# A helical minibinder against an Adlercreutzia DUF3800 protein

A tyrosine stands out on this target, the DUF3800 domain-containing protein from Adlercreutzia. It sits beside a phenylalanine and an isoleucine, forming a hydrophobic patch on a helical surface edged with aspartates and arginines.

The target sequence, possibly one domain of the protein, is: MRLLSCFTDEAGAQDMAAGYYLTALVFHDQSKELAQYIGPYLDRLSLEGLADIPFHGVDLIHGHGDYEGISPEKRKRHLIAFSMFVRTLPITYRVFSYERAYTEDRDRLEARLRKDIIDFVFDRLDDFRLYDRVAIYYDGGQEAVTASLHGAFDYALARSAAVYKPLSHQEKRLAQAADYLCTVGLAERRYERGDVSASYRRFFGTRRNFRQNFLKQVRRKLA

The starting minibinder has 63 residues: NEIEDTEIELYMIEKKLKYAGRKWRAHGGKSRRYRREYQQAQKDFRETNRKLERQIEEAARRQ

In silico complex, binder last:
């Protein structure tokens, strides 16, 4: 039995004041071991005197949650260490982004997102058919996304049901990678629009710095 | 809503028809697997389209 894991995350505001909505999908072939990538990441954290904080892009950038009380300089080291970790992972990913449609009509956004997910699955169906099952993991709040994935995979694969599963310790790392890739996707849109706060500039730098050090480093993983 | 959900189901079935049709043609019309998939998607389309027609008729009666 060959199993594919799918992790999702979303970013952006959900009201009319918001400029962006993003969903990230991360795929991992379960036959590919993760321990060999996690170990070096933990070693780097230890060498830099950094605690093993679960990655959360919004909290890292703003100093909230688990990052509360941690200096911007240390939070930047966390970001860089995690970015290097994601670069090594045996994953692929896709980001869907929306602007005006999200702020105008939530139902319209959901309908468009459902169709985009269907297109994505069927455009790559030859690859997805190599798997017997797709396990869909989510951390809450993305019910429309996971329902759309479930429906598309069930129909496209005829019988490979999407299954909601609790995250193991290793799978939590891939959920965090989805958060990271969604954060990078949002940053990409903000830099393109000239809509970059001081907080974003502190962690990602200039548009050129962001592109070279973050966006380009994951480009080959695009599904 | 119910009608929109069915319309998206039809959209998905059309994607399956295009995929299966392309694969069947790529195998010179000789693949039993892709022929069956195409024919099943045709059946799915007819059934789902009838479902949509019933939903539209029911909605019209309520008005």
């Amino acid at each position: 039995m060959r199993l594919l894991s799918c992790f999702t995350d979303e970013a952006g505001a959900q009201d009319m004041a918001a400029g962006y909505y993003l969903t990230a999908l991360v795929f991992h072939d379960q036959s590919k071991e993760l321990a060999q990538y996690i170990g070096p990441y933990l070693d780097r954290l230890s060498l830099e005197g950094l605690a093993d904080i679960p990655f959360h892009g919004v909290d890292l950038i703003h100093g909230h949650g688990d990052y509360e009380g941690i200096s911007p300089e240390k939070r930047k080291r966390h970001l860089i260490a995690f970015s290097m970790f994601v670069r090594t992972l045996p994953i692929t990913y896709r980001v869907f982004s929306y602007e005006r449609a999200y702020t105008e009509d939530r139902d319209r956004l959901e309908a468009r997102l459902r169709k985009d997910i269907i297109d994505f699955v069927f455009d790559r169906l030859d690859d997805f058919r190599l798997y017997d099952r797709v396990a869909i993991y989510y951390d809450g709040g993305q019910e429309a996304v996971t329902a759309s994935l479930h429906g598309a995979f069930d129909y496209a694969l005829a019988r490979s049901a999407a299954v909601y599963k609790p995250l193991s310790h290793q799978e939590k790392r891939l959920a965090q990678a989805a958060d990271y890739l969604c954060t990078v996707g949002l940053a990409e849109r903000r830099y393109e629009r000239g809509d970059v706060s001081a907080s974003y500039r502190r962690f990602f730098g200039t548009r050129r710095n962001f592109r070279q050090n973050f966006l380009k480093q994951v480009r080959r993983k695009l599904a | 809503n119910e009608i929109e959900d069915t319309e998206i189901e039809l959209y998905m079935i059309e994607k399956k028809l295009k995929y299966a049709g392309r694969k069947w043609r790529a195998h010179g019309g000789k693949s039993r697997r892709y022929r069956r998939e195409y024919q099943q998607a045709q059946k799915d389309f007819r059934e789902t389209n009838r479902k949509l027609e019933r939903q539209i008729e029911e909605a019209a009666r309520r008005q």

Every structure and binding outcome here comes from prediction, and none has been measured.

Binder helix 1 runs along the site. Its D5 pairs with target R114, its I8 and Y11 cover the stretch from target A111 to D119, and its M12, I13 and K16 lie over the patch of I118, F122 and Y155. Binder K15 pairs with target D119, while Y19 and K23 reach target D126. From helix 2, E37 meets target R129 and D44 meets Y155. Each mutant is built on the working design, the best so far, and all mutations are in the binder.

## The hydrophobic patch and its flanking aspartates

Introducing Y19->Q and D44->L greatly decreases predicted affinity. Binder Y19 normally rests on target L125 and R129 and hydrogen-bonds to D126, while binder D44 hydrogen-bonds to target Y155. Glutamine lacks the ring and leucine cannot make that bond. Either loss could matter, but the mutant has no reliable placement to inspect.

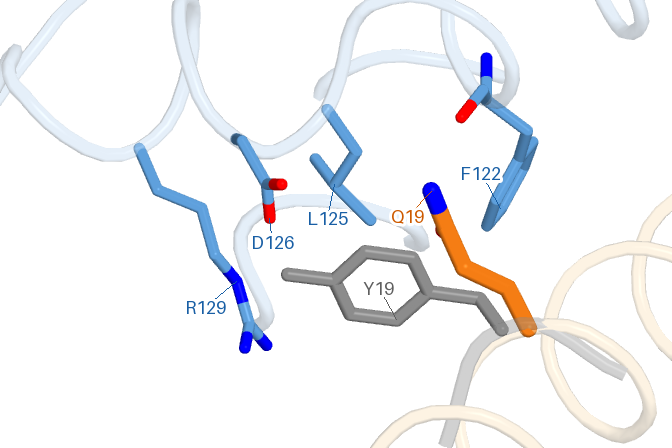
Y19->Q is overlaid on the earlier pose near target F122, L125, D126 and R129, with the old side chain gray, the new one orange and target residues blue. Dashes in these pictures mark polar contacts in a single prediction; the description keeps to bonds found in a majority of the models.

With E4->I and Y11->H, modelled binding rises. Binder E4 only grazes target A111, whereas I4 settles against D107. H11 keeps the tyrosine's contacts with target K115 and I118 and its hydrogen bond to D119. Binder M12 trades target Y155 for G151 and A152, I13 also leaves Y155, and I8 gains target K115. The helix may seat better, though neither mutation can be credited alone. This becomes the working design.

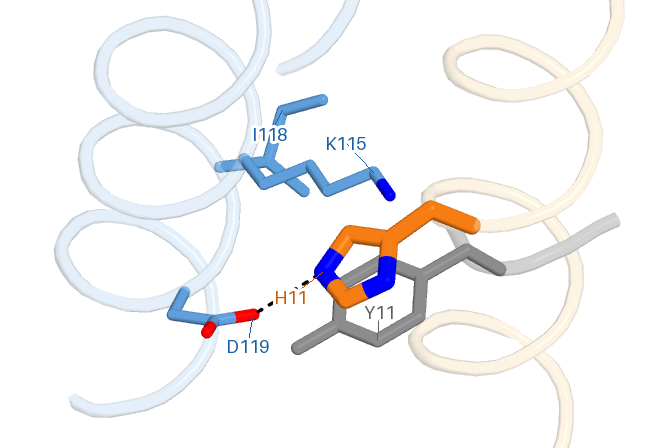
Y11->H is shown with target K115, I118 and D119.

In terms of predicted binding, M12->F with Y19->K makes the binder far inferior to the working design. The pose changes: of the methionine's partners, target I118, F122, G151 and A152, the phenylalanine keeps only F122, and K19 finds no lasting contact. A rigid ring may fit poorly where methionine can bend, and lysine may be unwelcome beside target R129.

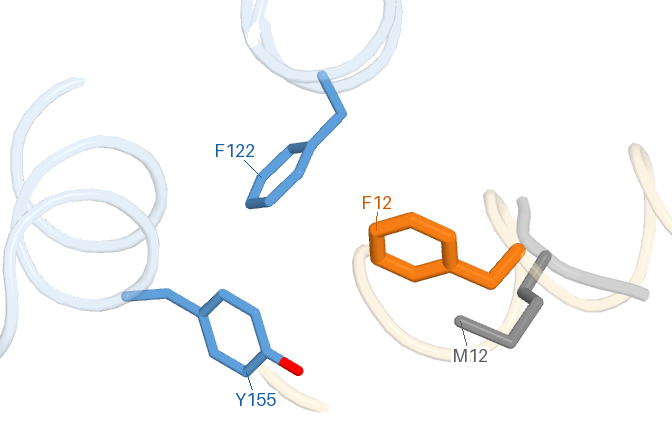
M12->F is shown with target F122 and Y155, the old binder overlaid on the new pose.

Provided H11->N and R22->H are present, the binder's hold is expected to loosen sharply. N11 loses the histidine's grip on target K115, I118 and D119, and H22 gives up a faint contact with target D126. Since R22 contributes so little contact, I suspect the short asparagine, although the pair does not isolate it.

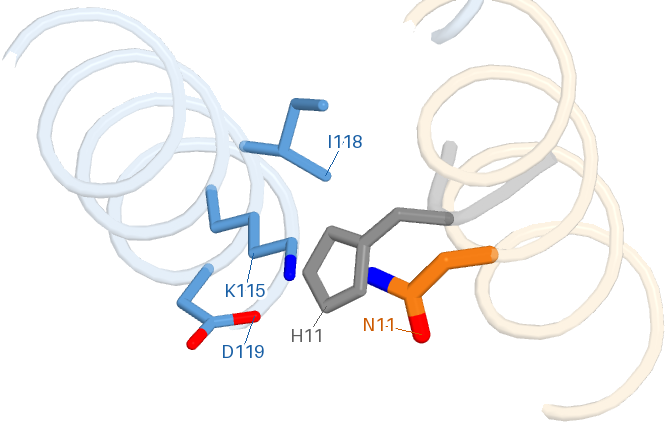
H11->N appears beside target K115, I118 and D119.

Introducing I4->P and H11->G greatly lowers computed affinity. Position 4 no longer rests on target D107, and position 11 lets go of target K115, I118 and D119. Proline and glycine are also poor helix formers, so helix 1 itself may suffer.

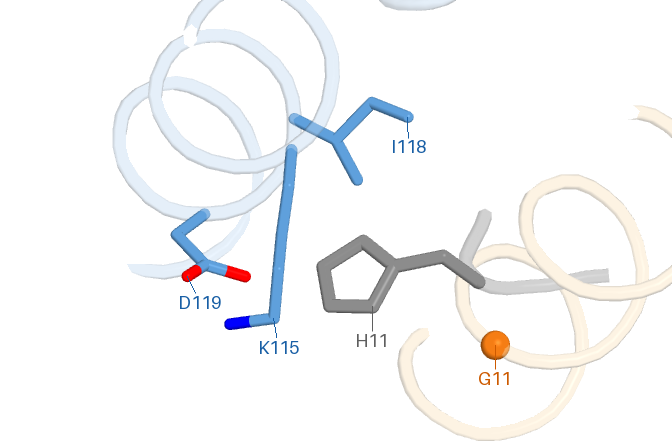
H11->G is shown opposite target K115, I118 and D119.

With I8->G, K15->I and Y19->H, modelled binding drops steeply. No dependable complex emerges, so we can only reason from what is removed. Glycine strips the side chain lying against target A111, R114 and K115, isoleucine cannot form the salt bridge to D119, and histidine has less reach than tyrosine toward D126.

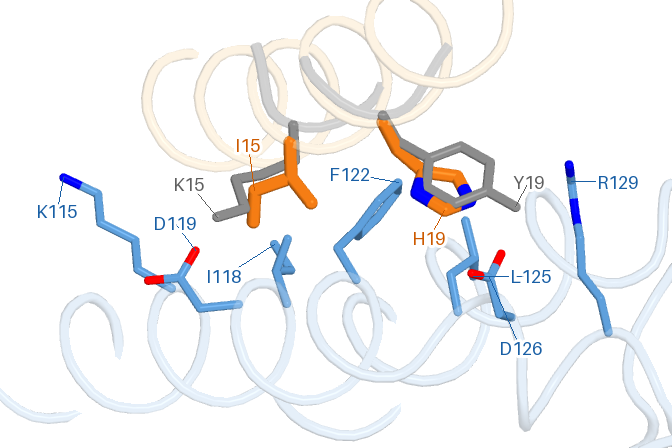
Y19->H and K15->I are overlaid on the earlier pose near target D119, F122, L125, D126 and R129.

## Around target R129, Y155 and F122

For predicted binding, A20->S with Y34->W puts the binder on par with the working design. S20 brushes target Y155 just as alanine does. On helix 2, W34 lies against target R129, which the tyrosine hardly reaches, but binder E37 loses its salt bridge to R129 and its hydrogen bond to Y155. Gain and loss may cancel, and the mutations are not kept.

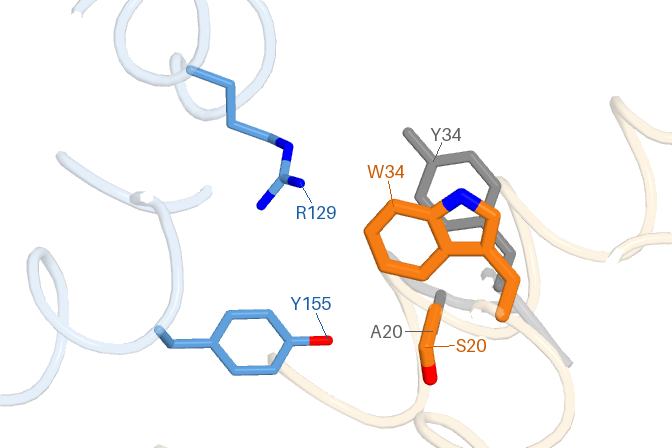
Y34->W and A20->S are shown with target R129 and Y155.

Provided K15->Y, K16->R and E37->N are present, the predicted hold loosens greatly. In the working design, K15 pairs with target D119, K16 lies on target F122 and Y155, and E37 pairs with target R129. The mutant cannot be placed with confidence, perhaps because positions 15 and 37 both lose their charge.

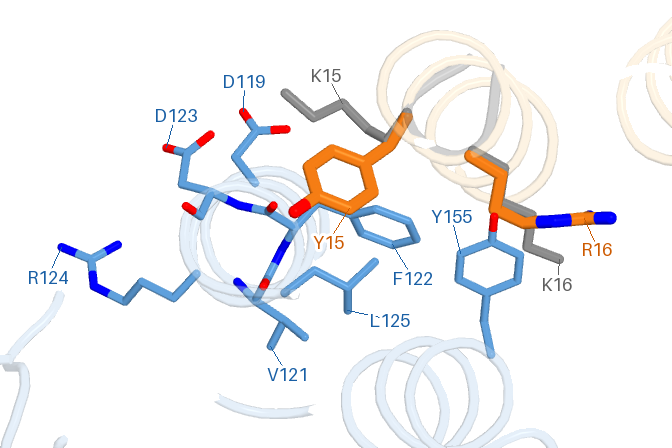
K15->Y and K16->R are overlaid on the earlier pose near target D119, F122, D123 and Y155.

Introducing M12->K and K15->R sharply decreases predicted affinity. Again the placement is uncertain. Arginine preserves the charge that pairs with target D119, whereas lysine at 12 brings a charge to where methionine nestles against target I118 and F122. The cost of burying that charge is the likelier explanation.

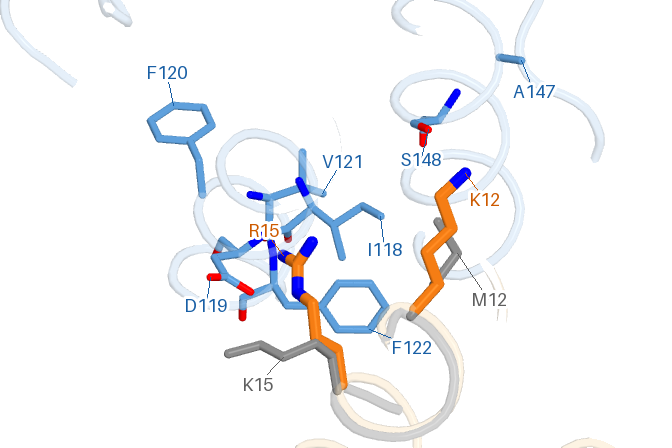
M12->K and K15->R are overlaid on the earlier pose near target I118, D119 and F122.

With I8->V, K15->R and K16->M, modelled binding rises. V8 keeps the contacts with target A111, R114 and K115. R15 still lies on target F122 and now bridges to D123 as well as D119. M16 covers target F122 and Y155 as lysine does, but without a charge. Binder M12 and I13 return to Y155, and D44 hydrogen-bonds to it. Broader charge pairing and a less polar cover for the rings may both help. All three mutations enter the working design.

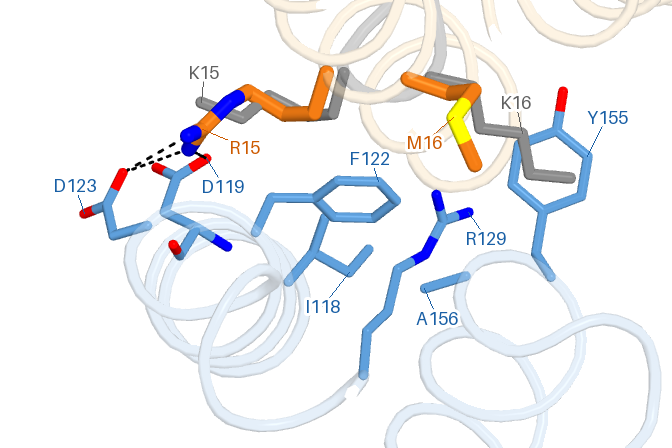
K15->R and K16->M are shown with target D119, F122, D123 and Y155.

## The polar rim, from target D107 to R129

In terms of predicted binding, H11->Q, Y19->E and E37->Q leave the binder far inferior to the working design. There is no trustworthy pose, but the chemistry is suggestive. The rings that hydrogen-bond to target D119 and D126 are gone, a glutamate would sit near the like-charged D126, and target R129 loses its salt-bridge partner at 37.

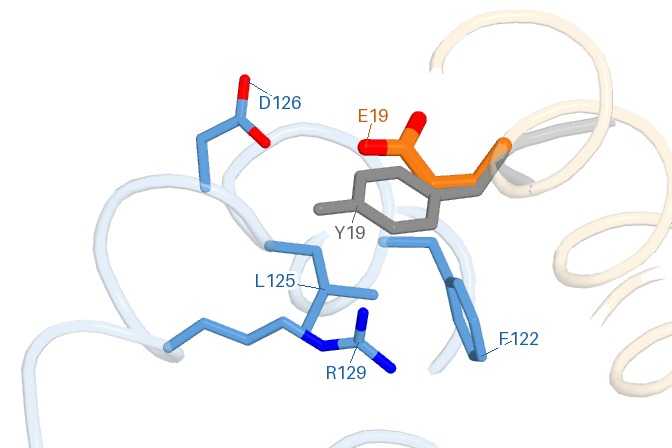
Y19->E is overlaid on the earlier pose near target F122, L125, D126 and R129.

Provided D5->P, K23->N and A41->P are present, the hold is expected to loosen greatly. Binder D5 and K23 form salt bridges with target R114 and D126, while A41 only skims target Y155. The mutant has no convincing placement, and the lost charges cannot be separated from the effect of a proline in each helix.

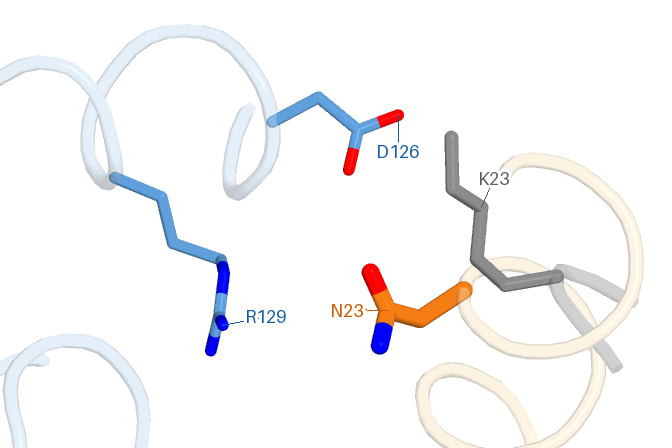
K23->N is shown with target D126 and R129.

Introducing I4->F and R33->K leaves computed affinity about unchanged. F4 keeps the contact with target D107 and adds R108, apparently to little benefit. K33, like the arginine, holds a positive charge near target R129. The working design stays as it is.

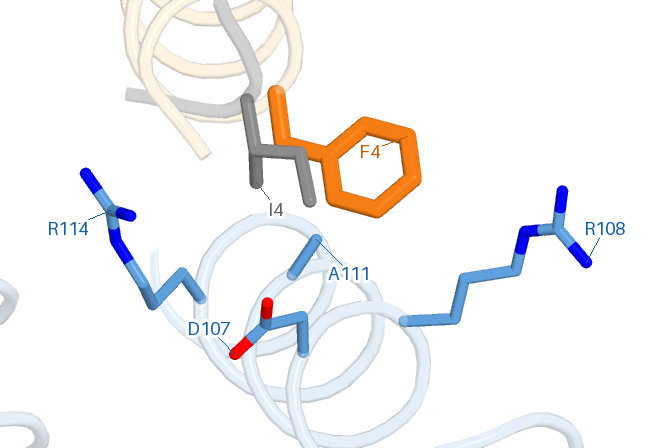
I4->F appears beside target D107, R108, A111 and R114.

With I4->H, R22->M and K23->I, modelled binding drops steeply. H4 scarcely reaches target D107, and binder V8 slips off target A111. Further along, M22 loses a marginal contact with target D126, and I23 cannot replace the salt bridge to it. Helix 1 seems to lose purchase at both ends.

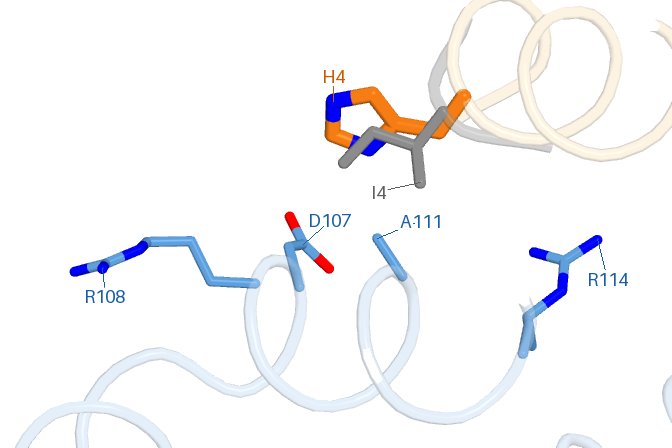
I4->H is shown with target D107, R108, A111 and R114.

For predicted binding, M16->K with E37->I makes the binder inferior to the working design. K16 still lies on target F122 and Y155, and I37 swaps the salt bridge with target R129 for contact with Y155. Binder M12 and I13 both come off that tyrosine. The restored charge at 16, the lost pairing or this rearrangement could be responsible.

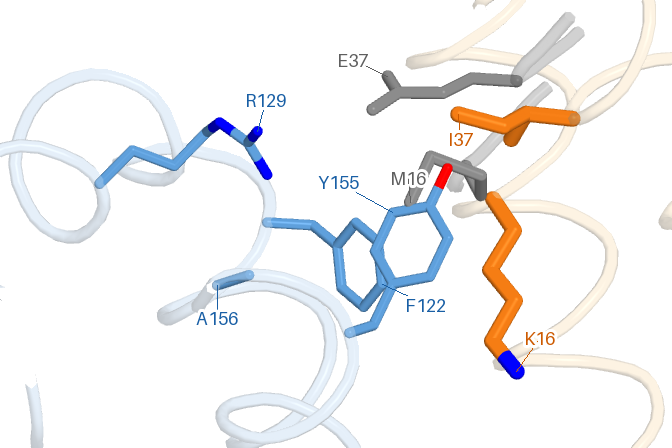
M16->K and E37->I are shown with target F122, R129, Y155 and A156.

## The whole interface

The best design carries E4->I, I8->V, Y11->H, K15->R and K16->M. It is predicted to bind better than the start, with a confidently modelled interface.

Its sequence is: NEIIDTEVELHMIERMLKYAGRKWRAHGGKSRRYRREYQQAQKDFRETNRKLERQIEEAARRQ

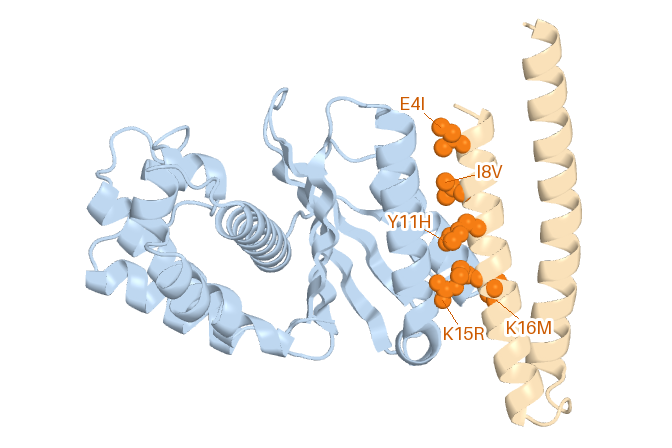
The final complex has the target in pale blue and the binder in pale orange, with side chains that differ from the start as orange spheres.

The predictions favor a helix with flexible hydrophobic side chains over target I118, F122 and Y155: methionines at binder 12 and 16, supported by I13. Toward its start, they favor a nonpolar residue at 4, valine or isoleucine at 8, and a ring at 11 that can hydrogen-bond to target D119. Tyrosine suits position 19, against target L125, D126 and R129, and every mutant replacing it fares far worse.

Around this core, the favored design matches charges: binder D5 to target R114, R15 to D119 and D123, K23 to D126, and E37 to R129, although one mutant loses that last pair at no net cost. Because mutations always come in groups, each preference is an inference. With that caution, the predictions argue against a charge or rigid ring at 12, losing the rings at 11 and 19, neutralizing 15 or 23, and putting proline or glycine in the contacting helices.